The target is a DUF2533 domain-containing protein from Bacillaceae.

Target sequence: MSVHKGISDQLRQKNREISLFIQLDKEREAAITAAVDRCEANEPFTTDRINELASQINELAKQGSIPTRTYVTNAMIEEYVQKRR

Starting minibinder sequence: SNDDDSDDEFIAELVALDLKNELKKEGLKDEEVIEEIADLQKEIYLKVKKNPKKNAGIAIGLLSKIYKKLSENFEPEVTEKLFDLVLAIVPQ

A model of the two together, with the target as the first chain:
């Protein structure tokens, strides 16, 4: 395997990691929005979907090319909703 | 799943918290600098999410400020790593 082929493979892998991160993070942001909306409406909500996505992002981040995500608690969402009321 | 204006501030705060944690992990202890970098990144996030074309010039200027502050506080390799993380969290 030539040095040029090895470098091309590394760049291709980095692009796949970034693309997957973008997809997961968009889904995570949508899940946050849904949980905040439910909390604002005084409806039951969870952060399970948010944190499952964060866990997948954090596993991907072990490869070093993308940021990690902090887990979100019900309390964090409740405090945000109360603050803006 | 789209651009919900009411929740952008909360998400921006969470993303800023993530960056602060990364800065502390790399050894930055100056809380004033940490907060300043995080505030710049939060402003980029909110402006680009609201209107990416209108705010592109402002976002580039804010990114340049972040890069300068990172370079003043970290070795070049760490500066580039952290700046790449900042770029990865800019909304698409």
């Amino acid at each position: 395997m030539s040095v040029h082929k090895g470098i091309s493979d590394q760049l291709r892998q980095k692009n796949r990691e970034i693309s997957l991160f973008i997809q997961l993070d968009k889904e995570r942001e949508a899940a946050i929005t849904a949980a905040v909306d439910r909390c604002e409406a005084n409806e039951p909500f969870t952060t399970d979907r948010i944190n499952e996505l964060a866990s997948q992002i954090n596993e991907l981040a072990k490869q070093g090319s993308i940021p990690t995500r902090t887990y979100v608690t019900n309390a964090m969402i409740e405090e945000y909703v109360q603050k803006r009321r | 799943s789209n651009d919900d204006d009411s929740d952008d501030e909360f998400i921006a705060e969470l993303v800023a918290l993530d960056l602060k944690n990364e800065l502390k992990k790399e050894g930055l202890k100056d809380e004033e600098v940490i907060e300043e970098i995080a505030d710049l990144q939060k402003e980029i996030y909110l402006k680009v999410k609201k209107n990416p074309k209108k705010n592109a010039g402002i976002a580039i200027g804010l990114l340049s400020k972040i890069y300068k502050k990172l370079s003043e506080n970290f070795e070049p390799e760490v500066t580039e790593k952290l700046f790449d993380l900042v770029l990865a969290i800019v909304p698409q």

All structures and binding effects described here are predicted by computation, and none has been measured.

The first variant changes I to M at position 89, in binder helix 4, and in predicted binding it is an improvement over the starting design. The start has no reliably modelled position on the target, whereas the variant rests M89 against target P67. A flexible, unbranched methionine may fit well against the proline ring, although there are no earlier contacts for comparison. This variant becomes the baseline.

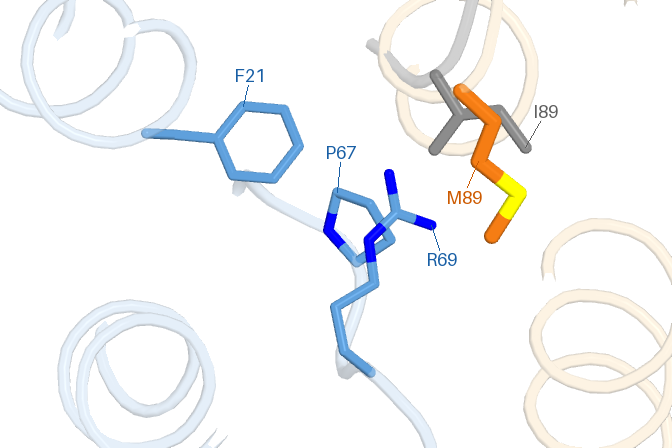
I to M at position 89, with the old side chain in gray, the new one in orange, and target F21, P67 and R69 in blue. Throughout, dashed lines are the polar contacts of just the one model drawn; only those that persist from model to model count as bonds in the text.

For D to V at position 7, in helix 1, the predicted outcome is a gain of affinity. Binder D7 hydrogen-bonds to target T33 and lies against T33 and V36, but its negative charge sits close to that of target D37. V7 still touches T33 and V36 and gives up the hydrogen bond. Relief of the repulsion, together with a nonpolar partner for V36, probably outweighs that loss. The edit is carried forward.

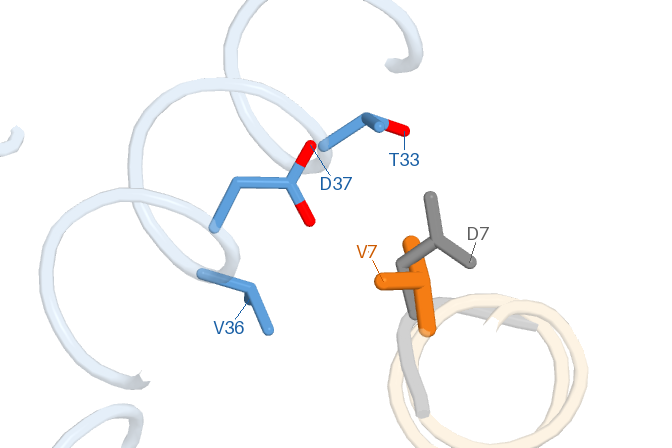
D to V at position 7, beside target T33, V36 and D37.

Modelled binding deteriorates sharply after F to Y at position 10. In the baseline, this helix 1 phenylalanine nestles among target I32, V72, M76, I77 and Y80. With tyrosine, the binder can no longer be placed on the target with confidence. The added hydroxyl is presumably costly in such nonpolar surroundings, and the baseline keeps F10.

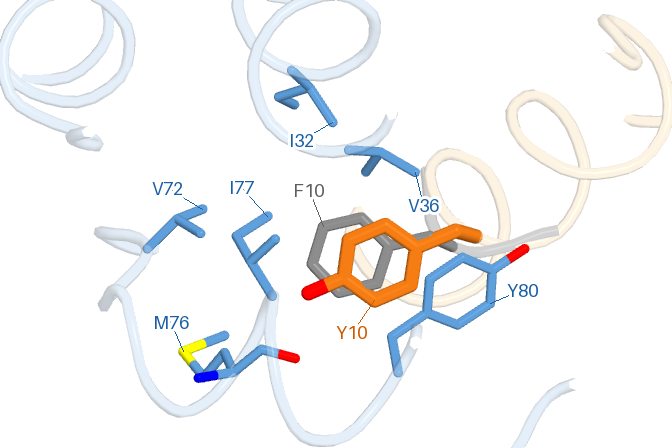
F to Y at position 10, among target I32, V36, V72, M76, I77 and Y80.

E to M at position 22, in helix 1, makes no real difference to computed binding. Binder E22 hydrogen-bonds to both the backbone and the side chain of target T68, while M22 leans on the neighbouring P67 instead. Either the nonpolar contact compensates, or the hydrogen bonds add little net stability. The edit is not adopted.

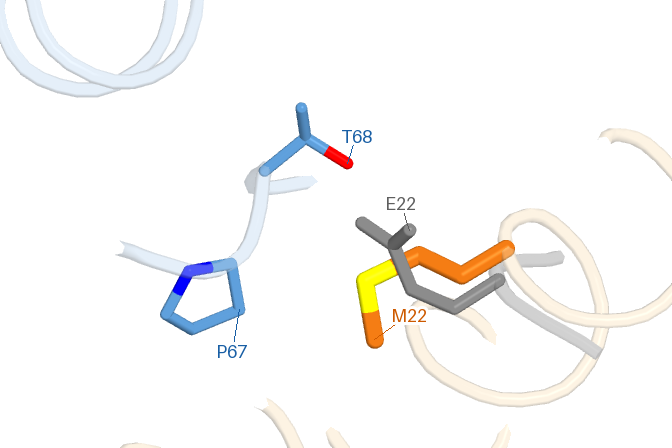
E to M at position 22, near target P67 and T68.

A to L at position 88, in helix 4, is predicted to be a large improvement. The small alanine reaches only target P67, whereas leucine covers both I66 and P67. The gain plausibly comes from burying more of the hydrophobic surface of this target loop. L88 joins V7 and M89 in the baseline.

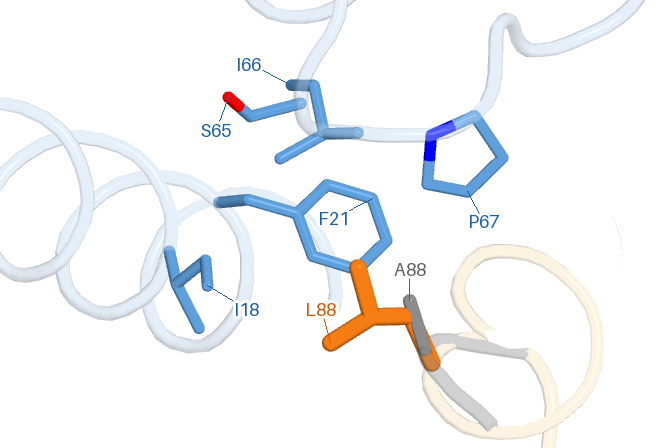
A to L at position 88, with target I18, F21, S65, I66 and P67.

The binder is next altered by D to E at position 18, in helix 1, and its modelled grip on the target loosens. Binder D18 lies against target R69, forms a salt bridge with it, and hydrogen-bonds to the backbone and side chain of T70. E18 preserves all of this and also presses on T70. Elsewhere, binder V7 gains contact with target I32, but binder S6 parts from target R84, binder L14 from target V72, and binder E22 from the backbone of target T68. The longer side chain may maintain its own bonds only by shifting the helix. D18 is retained.

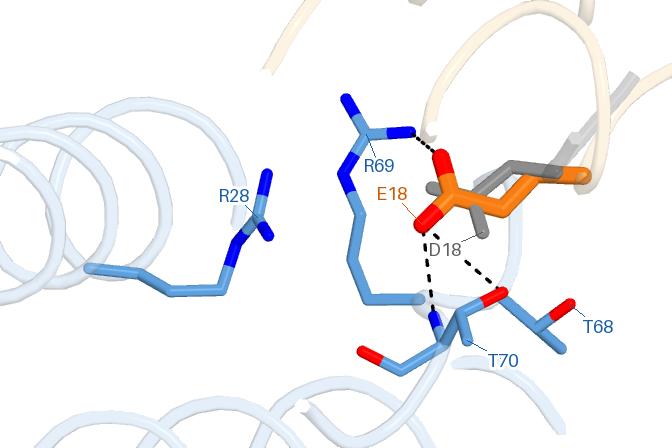
D to E at position 18, with target R28, T68, R69 and T70.

In terms of predicted binding, E to L at position 22 is neither a gain nor a loss relative to the baseline. Leucine forfeits the hydrogen bonds to target T68 and finds no lasting contact of its own, while binder F10 picks up target V36. Together with the methionine variant, this suggests that the bonds made by E22 are dispensable. The baseline is unchanged.

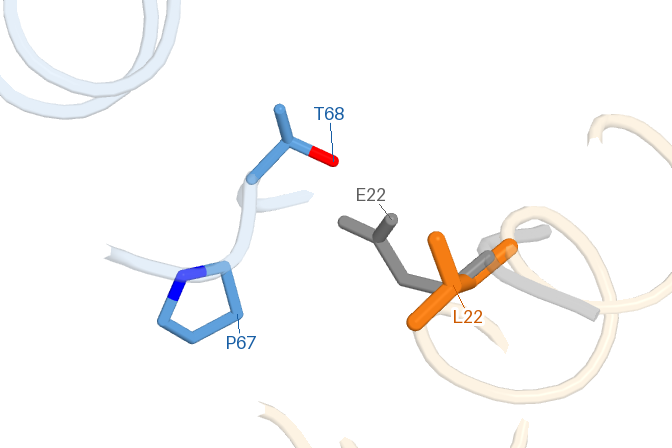
E to L at position 22, near target P67 and T68.

For E to I at position 13, in helix 1, the prediction is essentially no change in affinity. Binder E13 has no persistent contact with the target, and I13 reaches target Y80. The added contact may be too peripheral to matter, and the edit is set aside.

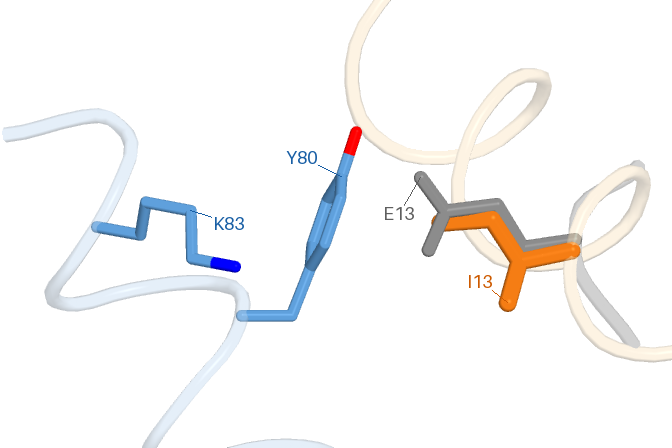
E to I at position 13, beside target Y80 and K83.

Computed binding remains comparable after M to L at position 89. Both side chains rest on target P67, and the surrounding contacts are unaltered. Since leucine serves as well as methionine, which outperforms the starting isoleucine, shape may matter here along with hydrophobicity: of these, only isoleucine branches next to the backbone. M89 stays in the baseline.

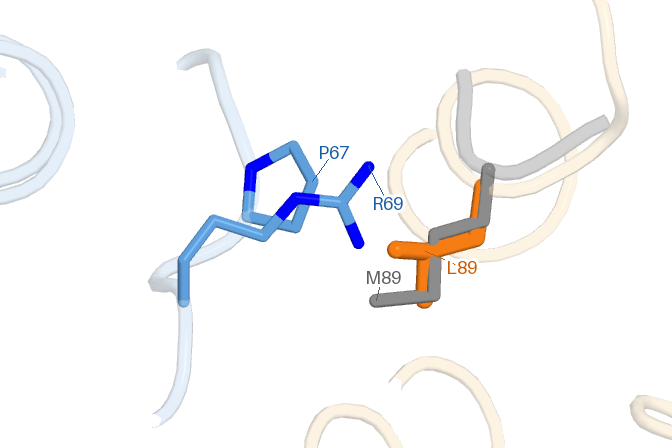
M to L at position 89, near target P67 and R69.

I to Y at position 11, in helix 1, comes out worse in predicted binding. Binder I11 sits against target E29 and I32. Y11 keeps those contacts and adds hydrogen bonds to the E29 backbone and to T33, so the contacts alone do not explain the decline. The cost of accommodating a bulky ring or stripping water from its hydroxyl may exceed what the bonds return. I11 is kept.

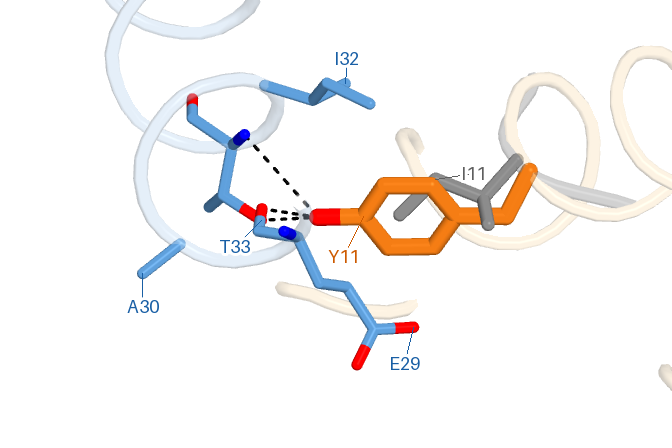
I to Y at position 11, with target E29, A30, I32 and T33.

L to F at position 14, in helix 1, is expected to leave affinity about where it is. Binder L14 touches target V72, and the larger F14 spreads across T70, V72 and M76. Binder F10 also gains target V36, while binder E9 loses target Y80. The site appears to have room for an aromatic ring without rewarding it, and the baseline retains L14.

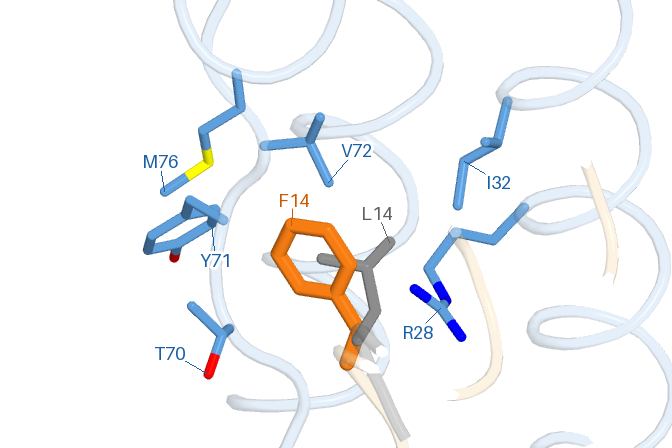
L to F at position 14, among target R28, I32, T70, Y71, V72 and M76.

With L to H at position 88, the binder's predicted hold on the target weakens greatly. H88 stays on target P67 and hydrogen-bonds to the backbone of S65, but it loses the contact that leucine makes with I66. New contacts of binder F10 with target V36 and of binder L85 with target S65 do not make up the difference. A polar ring seems a poor substitute for an aliphatic group on this patch, and L88 remains.

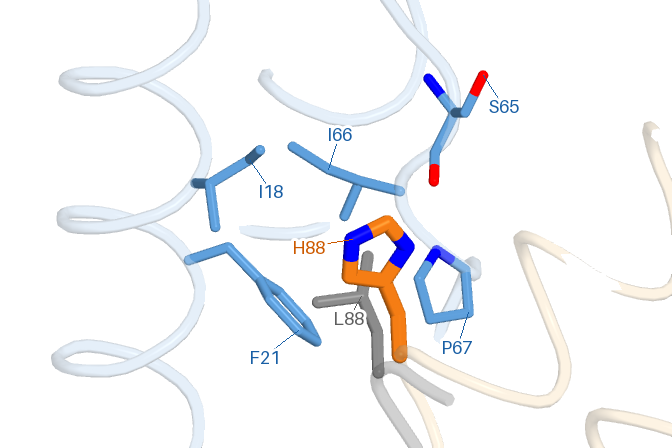
L to H at position 88, with target I18, F21, S65, I66 and P67.

In modelled binding, D to N at position 18 is a large step backward from the baseline. Asparagine is close to aspartate in size but uncharged, and it loses both the salt bridge with target R69 and the hydrogen bonds to T70. It bonds instead to target T68 and R69, while binder E22 loses its bond to the T68 backbone. Read alongside the glutamate variant, this suggests that the site depends on both a negative charge and a short reach. The baseline keeps D18.

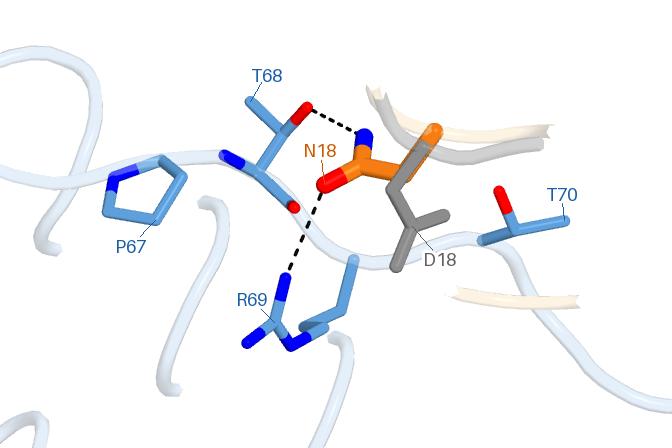
D to N at position 18, beside target P67, T68, R69 and T70.

For F to Y at position 10, now made on the baseline that carries L88, the predicted outcome is a loss of affinity. This time the complex has a defined arrangement, in which Y10 keeps target I32, I77 and Y80 and gains V36, but loses V72 and M76. Target Y80 also gains a hydrogen bond with binder S6 and loses contact with binder E9. The hydroxyl probably displaces the ring from part of its pocket, and the better anchoring of helix 4 may explain why the penalty is milder than before. F10 is again retained.

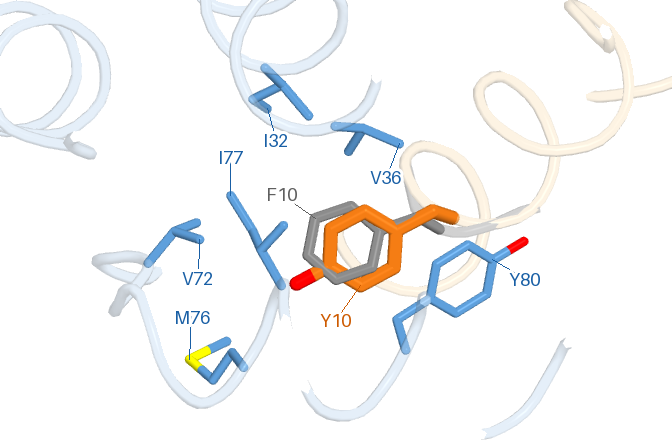
F to Y at position 10, with target I32, V36, V72, M76, I77 and Y80.

Predicted binding falls steeply after E to F at position 22. F22 loses the hydrogen bonds to target T68 and forms no stable contact in their place. Elsewhere, binder E9 gains a salt bridge with target R84, and binder F10 and L88 reach target V36 and I18, respectively. These contacts do not account for the result, because methionine and leucine shed the same hydrogen bonds without penalty. The rigid, bulky ring may itself be hard to accommodate. E22 stays.

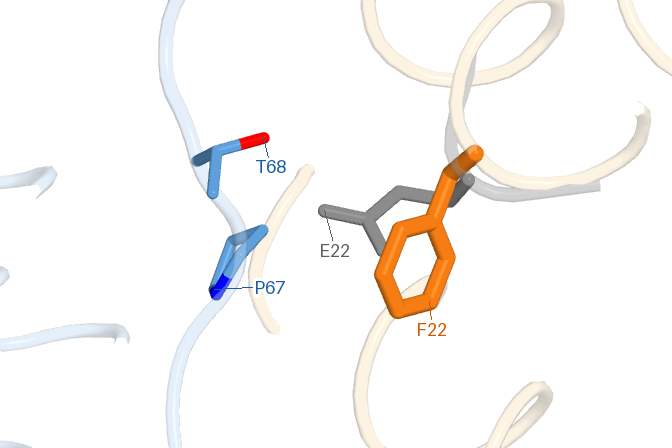
E to F at position 22, near target P67 and T68.

L to S at position 88 is computed to be much worse for binding. Where leucine covers target I66 and P67, serine only grazes F21 and P67. A small polar side chain presumably leaves the hydrophobic patch largely uncovered, in keeping with the advantage of leucine over alanine. The edit is dropped.

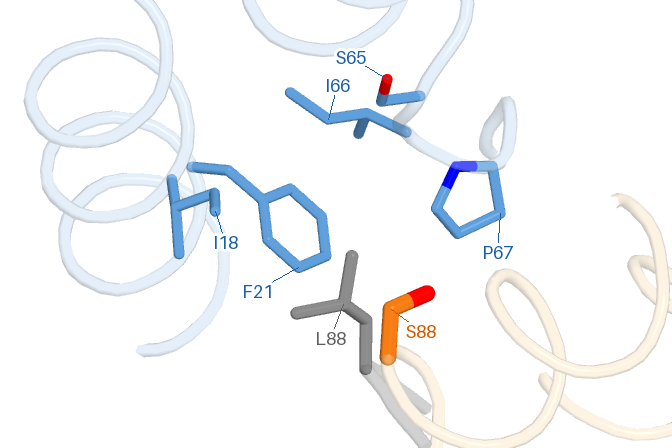
L to S at position 88, with target I18, F21, S65, I66 and P67.

L to K at position 88 is predicted to be a setback. K88 keeps target I66 and P67, extends to I18 and S65, and hydrogen-bonds to the S65 backbone. Binder L85 also meets target S65, while binder D3 comes near the similarly charged target E40. The hydrocarbon stem of lysine may partly stand in for leucine, which would explain a smaller loss than with histidine or serine, but its charged tip probably suits the patch poorly. L88 is kept.

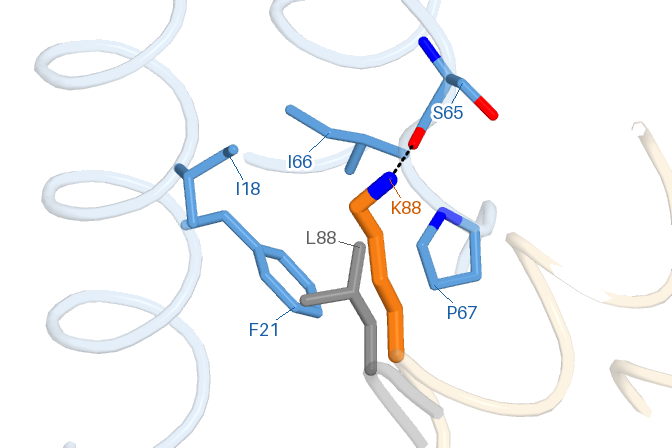
L to K at position 88, with target I18, F21, S65, I66 and P67.

The best design overall combines D to V at position 7, A to L at position 88 and I to M at position 89. It is predicted to bind far better than the start, and its interface is modelled with confidence.

Final sequence: SNDDDSVDEFIAELVALDLKNELKKEGLKDEEVIEEIADLQKEIYLKVKKNPKKNAGIAIGLLSKIYKKLSENFEPEVTEKLFDLVLLMVPQ

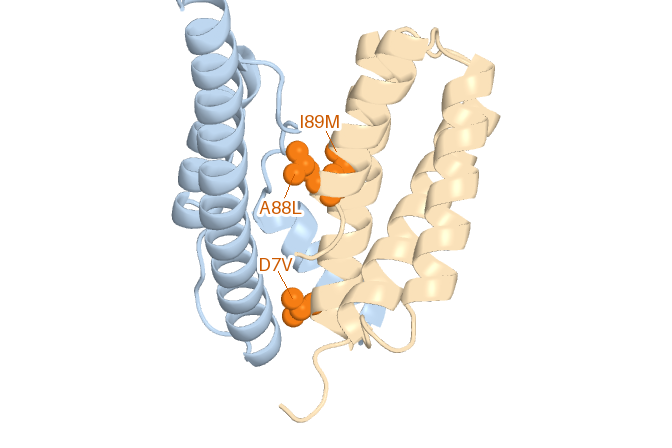
The whole final complex, with the target in pale blue, the binder in pale orange, and the side chains that differ from the start as orange spheres.

The predictions favor a binder that covers two hydrophobic areas of this target and makes a precise polar attachment to the loop at target R69 and T70. On binder helix 1, position 10 is best as phenylalanine, set among target I32, V72, M76, I77 and Y80. Compact aliphatic residues suit its neighbours, with valine at position 7 against target T33 and V36, and isoleucine at position 11 against target E29 and I32. Position 18 calls for aspartate, whose charge and length both appear to matter. On helix 4, the predictions favor leucine at position 88, over target I66 and P67, and methionine or leucine at position 89. Other modelled contacts, including binder Y45 and K49 with target E29 and binder L85 with target I66 and P67, are not tested by any edit.

The predictions disfavor an acidic residue at binder position 7 near target D37, tyrosine at position 10 or 11, a longer or neutral side chain at position 18, phenylalanine at position 22, and a small, polar or charged residue at position 88. Isoleucine at position 13, phenylalanine at position 14, and methionine or leucine at position 22 are tolerated without benefit. Extra contacts or hydrogen bonds do not by themselves raise predicted affinity, and the gains come where a nonpolar side chain of suitable shape meets a nonpolar part of the target.